The target is an MD-2-related lipid-recognition domain-containing protein from bacteria.

Target sequence: MTDVVFANSENPITPSISIIHDDESFRVEWVALNVSAQDLPSFVDRLLVERIPEGCPGSDDVSHEAVFDSDVDGDPDDFTEPDLLAGETGPLMEPQVGPFPVGDYRLTVTLANDLGVGHTTFHCVPVVAAV

Starting binder: GHIDLDKTPTKEERKKILDEVLEAAKKVFNGEIELYLEGNTIILKLTSKNPRALKYPQGRREFSTQLNENMTFREFGRVIKYVIEEIERYQ

Predicted structure:
């Protein structure tokens, strides 16, 4: 790789996160979207699910309790993705996490390699009592 | 009309395109659908009247996709294509 680096304030790739609400909680899925004109070499995903005891959306400048963190709780092989060509969508990532108890949650998926970092956050995912 | 695909859409242009997608989707989606920008993030919320279409009894899904501030119309179009495909997947 030459010294060509993506702009520090720009990411070449964005995760699209899906929250699927079910009877008791939610599931999470994502795909990586390489919307750029450049191929992205292999990258590592991070899923972070945080409980927000003060309720949604929580404070951005404080750390919340992680109830799942793929860097700690995940199998690294399940969170490493291959090269993603310009303009392509990656495979569906659907880790087995949860169920999550009643409460408010913040979810962040981060995609990172040496070239850059992209992320998407759901700032408020409520889990409510079933009716 | 003629769009330079290598220019970056304004926030207003992005919102207009999302509103057009939403209006088209409302005509065919069996249920409730919301599609909007929250800052630089596209939010899509689907609540199906047919829960089997969403693979779960509650029939409820939420999607979030972060945009890059300097994304061109071409790149934004790729995101929009993905959003449309997600809506169609769960009709």

Every structure and binding change here is a computational prediction rather than an experimental observation.

Q: V79, in the binder's second helix, only grazes target V35. Is V79W harmful or helpful to the complex?

A: Harmful, the model predicts. It finds no convincing placement for this variant, perhaps because tryptophan is too bulky here. The starting binder remains the working design.

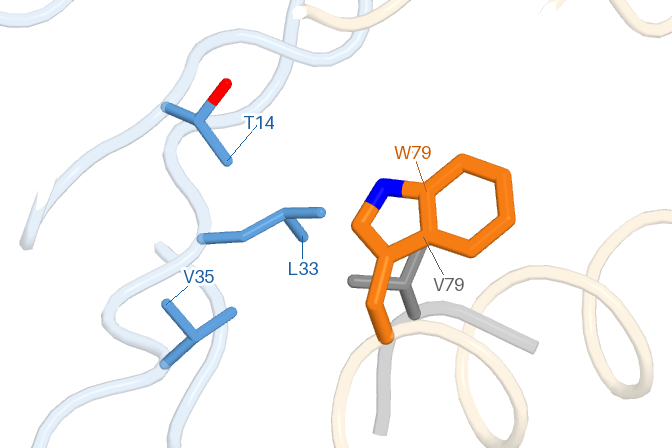
V79W near target T14, L33 and V35, with the old side chain in gray, the new one in orange and target residues in blue. In every panel, a dashed line is a polar contact in that particular model; only those that persist from model to model count as bonds in the text.

Q: F63, on the binder's third strand, rests against target S18. Does F63N improve or worsen binding?

A: It improves predicted binding. Asparagine hydrogen-bonds to target S16, S18 and the I17 backbone, so a small amide seems to suit this polar patch. Binder Q66 also trades its contacts with target T120 for a backbone bond to P15. F63N joins the working design.

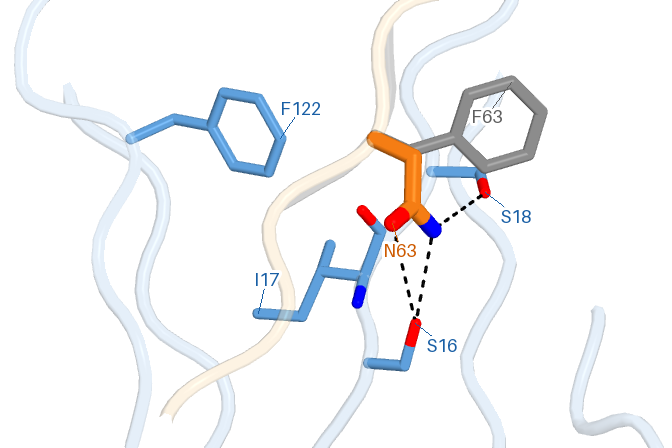
F63N beside target S16, I17, S18 and F122.

Q: On the same strand, binder E62 forms a backbone hydrogen bond with target I19. Would binding be better or worse after E62G?

A: Far worse, by prediction, with no reliable bound arrangement. Glycine could make the same backbone bond, but its flexibility probably destabilizes the strand that pairs with the target. E62 stays.

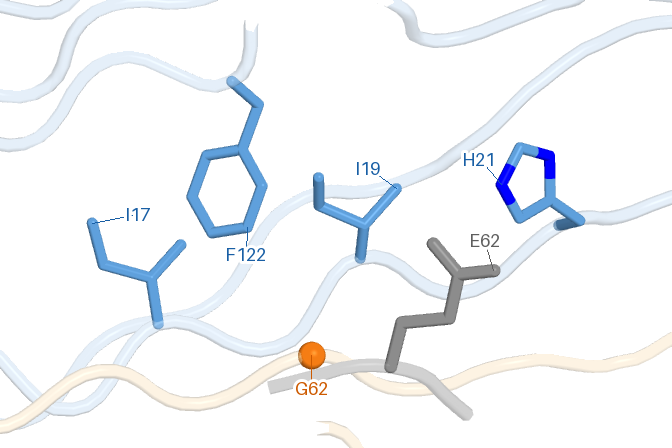
E62G near target I17, I19, H21 and F122.

Q: Binder R60, also on that strand, lies against target H21, their backbones hydrogen-bonded. Does R60L harm or help the complex?

A: Neither; the prediction is roughly neutral. Leucine preserves both interactions, suggesting that arginine's charge matters little here. The working design keeps R60.

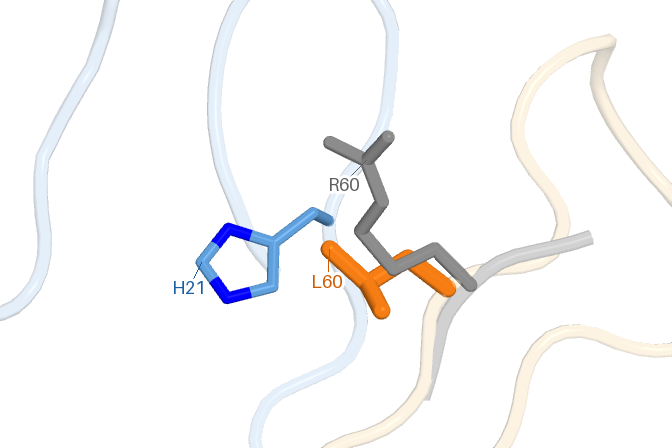
R60L next to target H21.

Q: Binder N63 hydrogen-bonds to target S16, S18 and the I17 backbone. Can you tell whether N63W improves or worsens binding?

A: It looks neutral in the model. Tryptophan gives up those bonds and leans on S18, while binder S64 gains hydrogen bonds to target T120 and the T121 backbone. These may compensate, so asparagine's bonding pattern is apparently not the only workable one. N63 is retained.

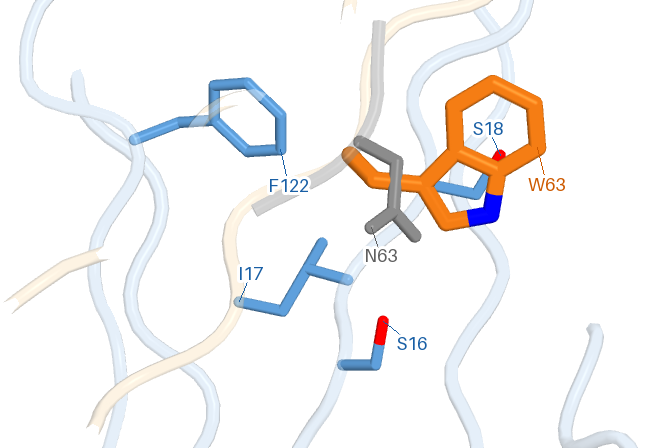
N63W beside target S16, I17, S18 and F122.

Q: P57, in the loop before the binder's third strand, sits against target D22. Would the binder do better or worse after P57G?

A: Much worse, according to the model, which cannot place it with confidence. Proline restricts the backbone and glycine frees it, so the mutation may loosen the approach to the strand. P57 stays.

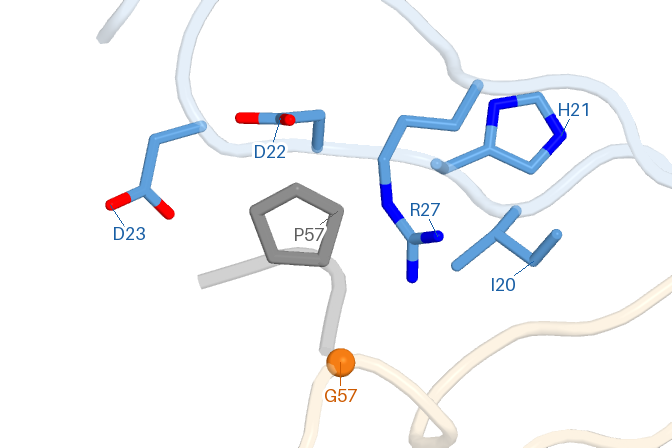
P57G laid onto the earlier design's pose, near target I20, H21, D22, D23 and R27.

Q: Binder E62 pairs with target I19 through the backbone. Is reversing its charge with E62K harmful or helpful?

A: Neither; predicted binding is about the same. Lysine keeps the backbone bond and touches target F122, though neighboring binder residues lose some contacts. Holding the strand's shape seems to matter more than charge. The mutation is not carried forward.

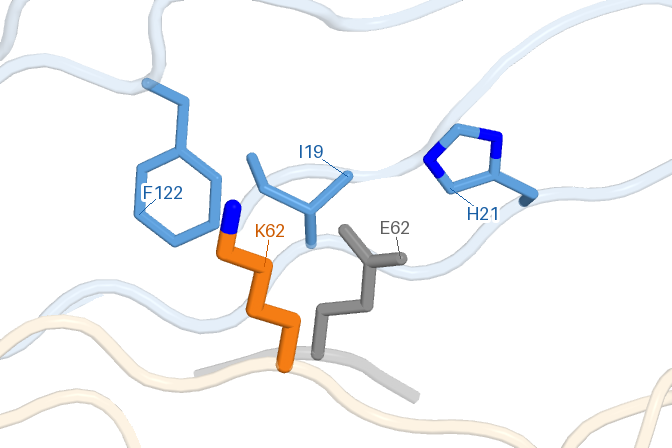
E62K with target I19, H21 and F122.

Q: Binder loop residue K55 just brushes target D23 and V131. Does K55V improve or worsen binding?

A: It greatly worsens predicted binding. Valine makes no lasting target contact, and the binder shifts position. Lysine may offer a loose attraction to acidic D23 or suit an exposed loop, but its faint contacts do not explain so large an effect. K55 stays.

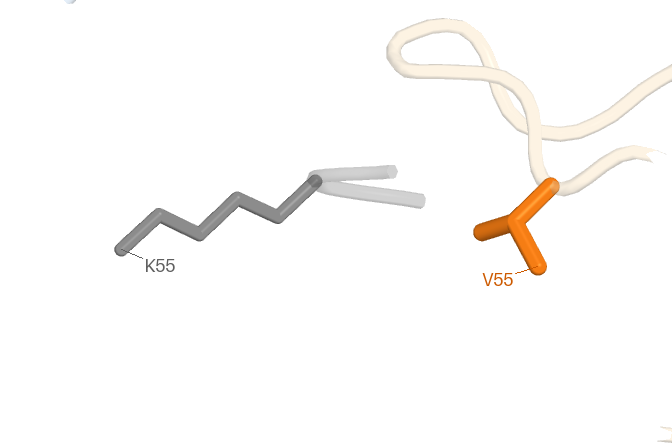
K55V with the old binder laid onto the new pose and no target residue close enough to draw.

Q: Would the binder bind better or worse after K55L, which puts leucine in place of that lysine skimming target D23 and V131?

A: Far worse, the model says. Leucine also finds no stable partner, although binder Q58 now touches target H21. Since both hydrophobic replacements fare badly, losing lysine's charge or polarity is a likelier cause than valine's particular shape. The working design is unchanged.

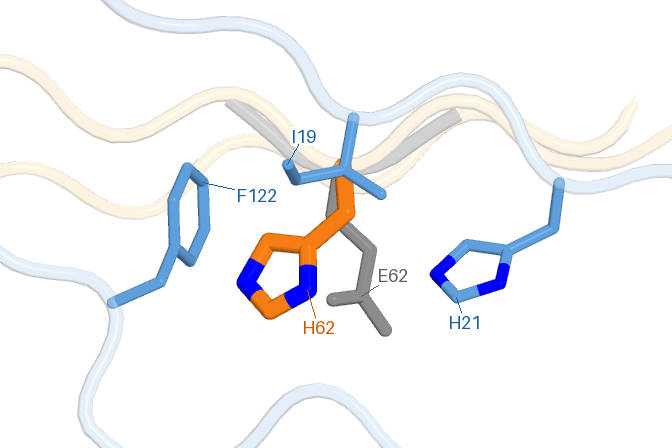
I need to flag an ordering point before going on: E62H is tried just before K55L, against the same working design.

Q: Binder E62 holds target I19 by a backbone hydrogen bond. Is E62H harmful or helpful to the complex?

A: Roughly neutral, as modeled. Like lysine, histidine maintains the bond and reaches target F122. This strand position seems to accept varied side chains, with glycine the exception among those tried. E62 remains.

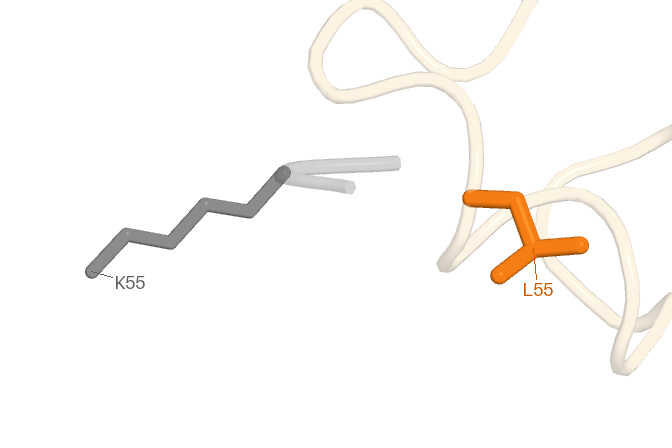
K55L with the old binder laid onto the new pose and no target residue close enough to draw.

Q: T65, on the binder's third strand, touches and hydrogen-bonds to target S16. Can you tell whether T65H improves or worsens binding?

A: It worsens computed binding sharply. Histidine keeps both interactions, but binder N63 loses its bonds to target S16 and the I17 backbone. The ring may crowd this polar network, and threonine's preference for strands may be missed too. T65 stays.

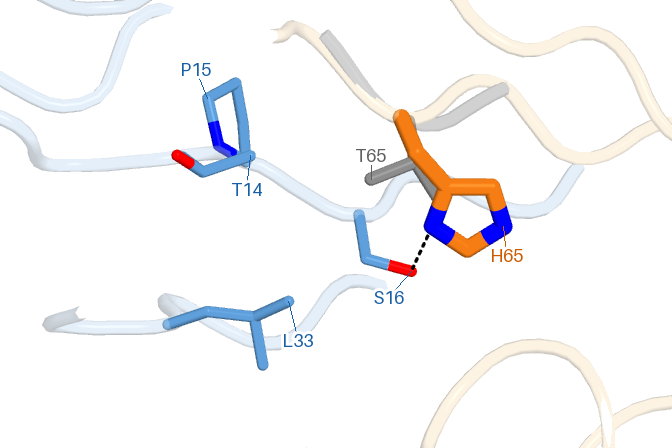
T65H near target T14, P15, S16 and L33.

Q: E75, in the binder's second helix, leans on target V35. Would binding be better or worse after E75I?

A: Far worse is the prediction, and no dependable complex emerges. Isoleucine looks a natural partner for valine, so the original contact does not explain this. Its branched shape may fit the helix less well than flexible glutamate, which is kept.

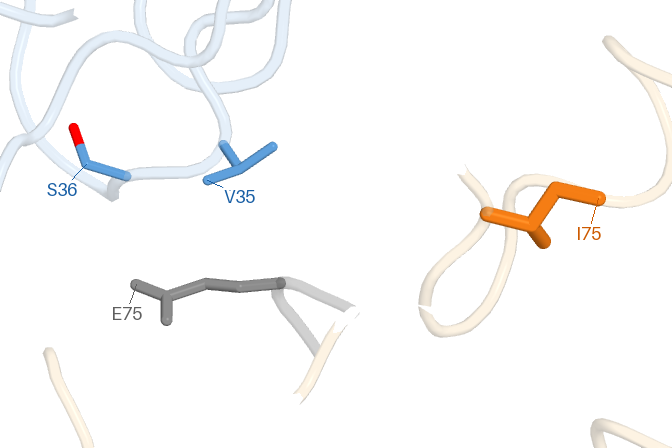
E75I laid onto the earlier design's pose, near target V35 and S36.

Q: Binder N63 bonds with target S16, S18 and the I17 backbone. Does N63L, a swap of similar size, harm or help the complex?

A: It harms the modeled complex. Leucine's side chain cannot hydrogen-bond and only skims the patch. It apparently lacks the compensating contacts seen with tryptophan, leaving it, like phenylalanine, behind asparagine. N63 stays.

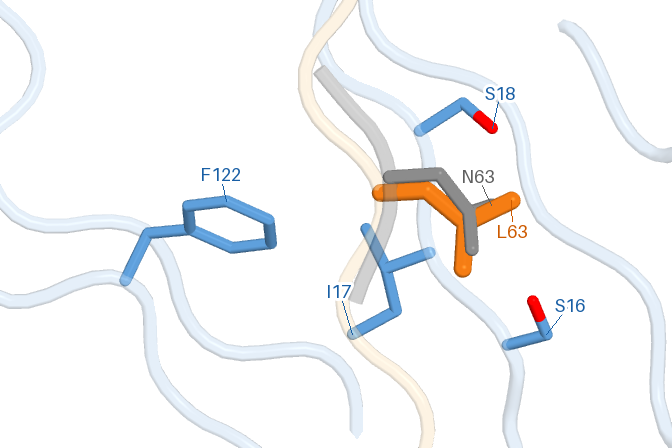
N63L beside target S16, I17, S18 and F122.

Q: Y82, in the binder's second helix, hydrogen-bonds to target S16 and covers S16, V31 and L33. Does Y82I improve or worsen binding?

A: It is expected to worsen it. Isoleucine still meets V31 and L33 but loses S16, and binder R78 loses its bond to the target V35 backbone. Tyrosine probably fits because it spans both greasy and polar surface. Y82 is retained.

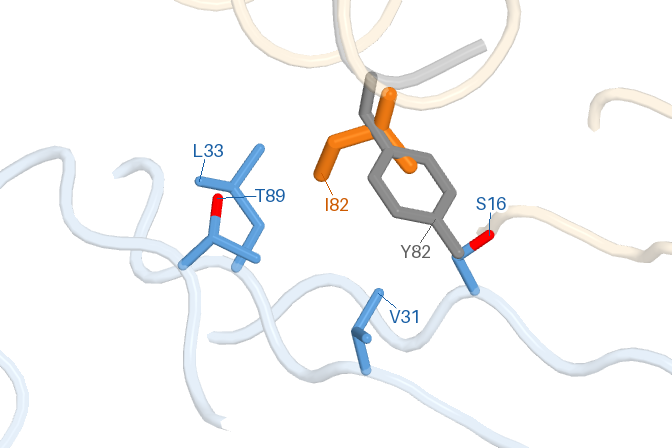
Y82I with target S16, V31, L33 and T89.

Q: N68, in the loop after the binder's third strand, hydrogen-bonds to the backbone of target N11. Would the binder bind better or worse after N68Y?

A: Better, by prediction. Tyrosine exchanges that bond for packing against target F6, P12 and V35. Binder E75 also gains contact with target S36, and binder V79 with target V35. Covering this hydrophobic patch likely outweighs the lost bond. N68Y joins F63N in the working design.

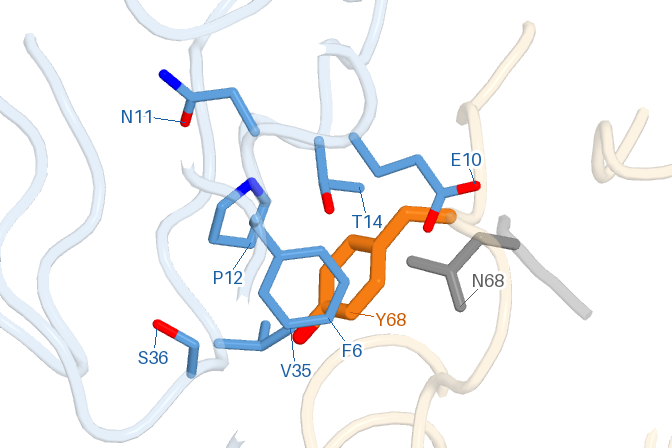
N68Y among target residues including F6, N11, P12 and V35.

Q: Binder strand residue S64 shares a backbone hydrogen bond with target I17 and touches F122. Is S64F harmful or helpful?

A: Helpful, the model predicts. The backbone bond survives, and the ring settles against target T2, V4, I19 and H123, probably burying surface that serine is too small to cover. Binder E62 also gains a hydrogen bond to target H21. S64F is carried forward.

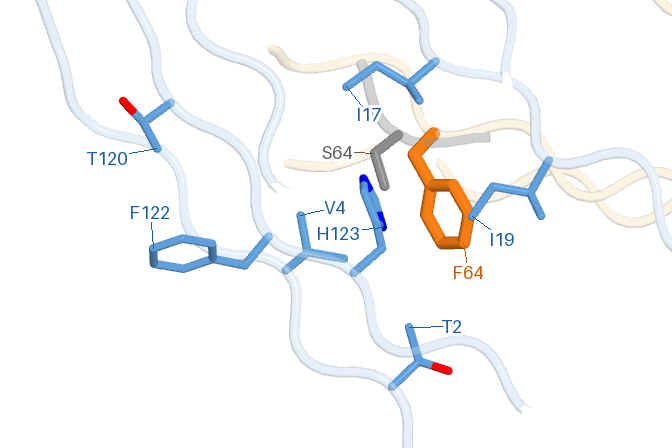
S64F among target residues including T2, V4, I17, I19 and H123.

Q: Binder loop residue N70 has no consistent contact with the target. Does N70D improve or worsen binding?

A: Neither; computed binding is similar. Aspartate touches target S9 and hydrogen-bonds to its side chain and backbone. The cost of drawing a charged group out of water may cancel that gain. N70 stays.

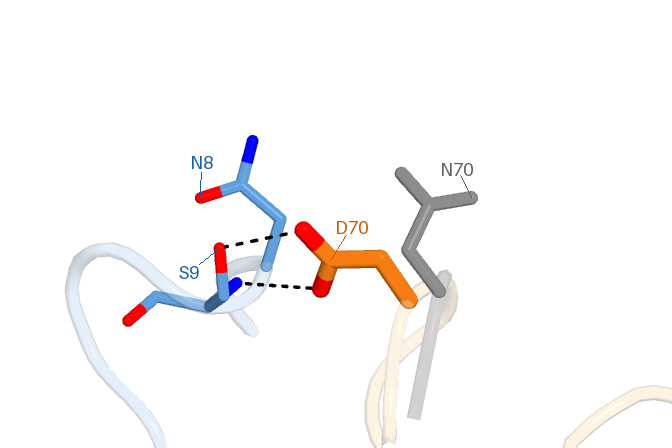
N70D next to target N8 and S9.

The best design overall carries F63N, S64F and N68Y, and is predicted to bind far better than the starting binder, with a confidently modeled interface.

Final binder: GHIDLDKTPTKEERKKILDEVLEAAKKVFNGEIELYLEGNTIILKLTSKNPRALKYPQGRRENFTQLYENMTFREFGRVIKYVIEEIERYQ

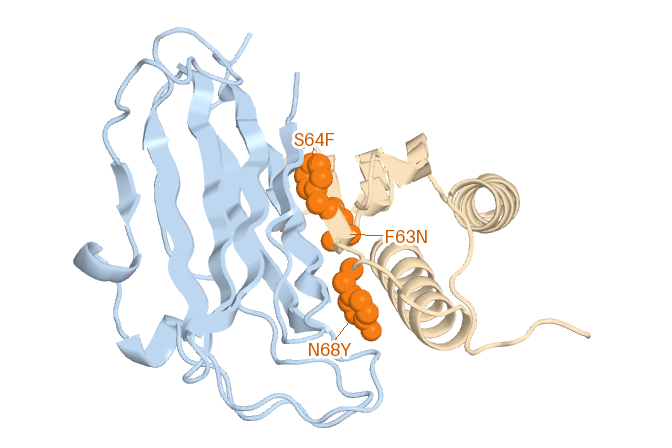
The final complex, with the target in pale blue, the binder in pale orange and the side chains that differ from the start as orange spheres.

For this target, the predictions favor a binder strand that pairs with the target's own, joining the backbones of binder positions 60, 62, 64 and 66 to target H21, I19, I17 and P15. Charge seems unimportant at binder positions 60 and 62. The target's S16 and S18 patch suits the small polar side chains of binder N63 and T65, although tryptophan does about as well at 63.

Aromatic rings are favored where hydrophobic surface is within reach: binder F64 against target V4 and I19, binder Y68 against target P12 and V35, and binder Y82 across target S16 and L33.

On the binder, the predictions argue against glycine at 57 or 62, leucine or phenylalanine at 63, histidine at 65, tryptophan at 79 and isoleucine at 82. They also favor keeping K55 and E75 over hydrophobic replacements, however modest their contacts look.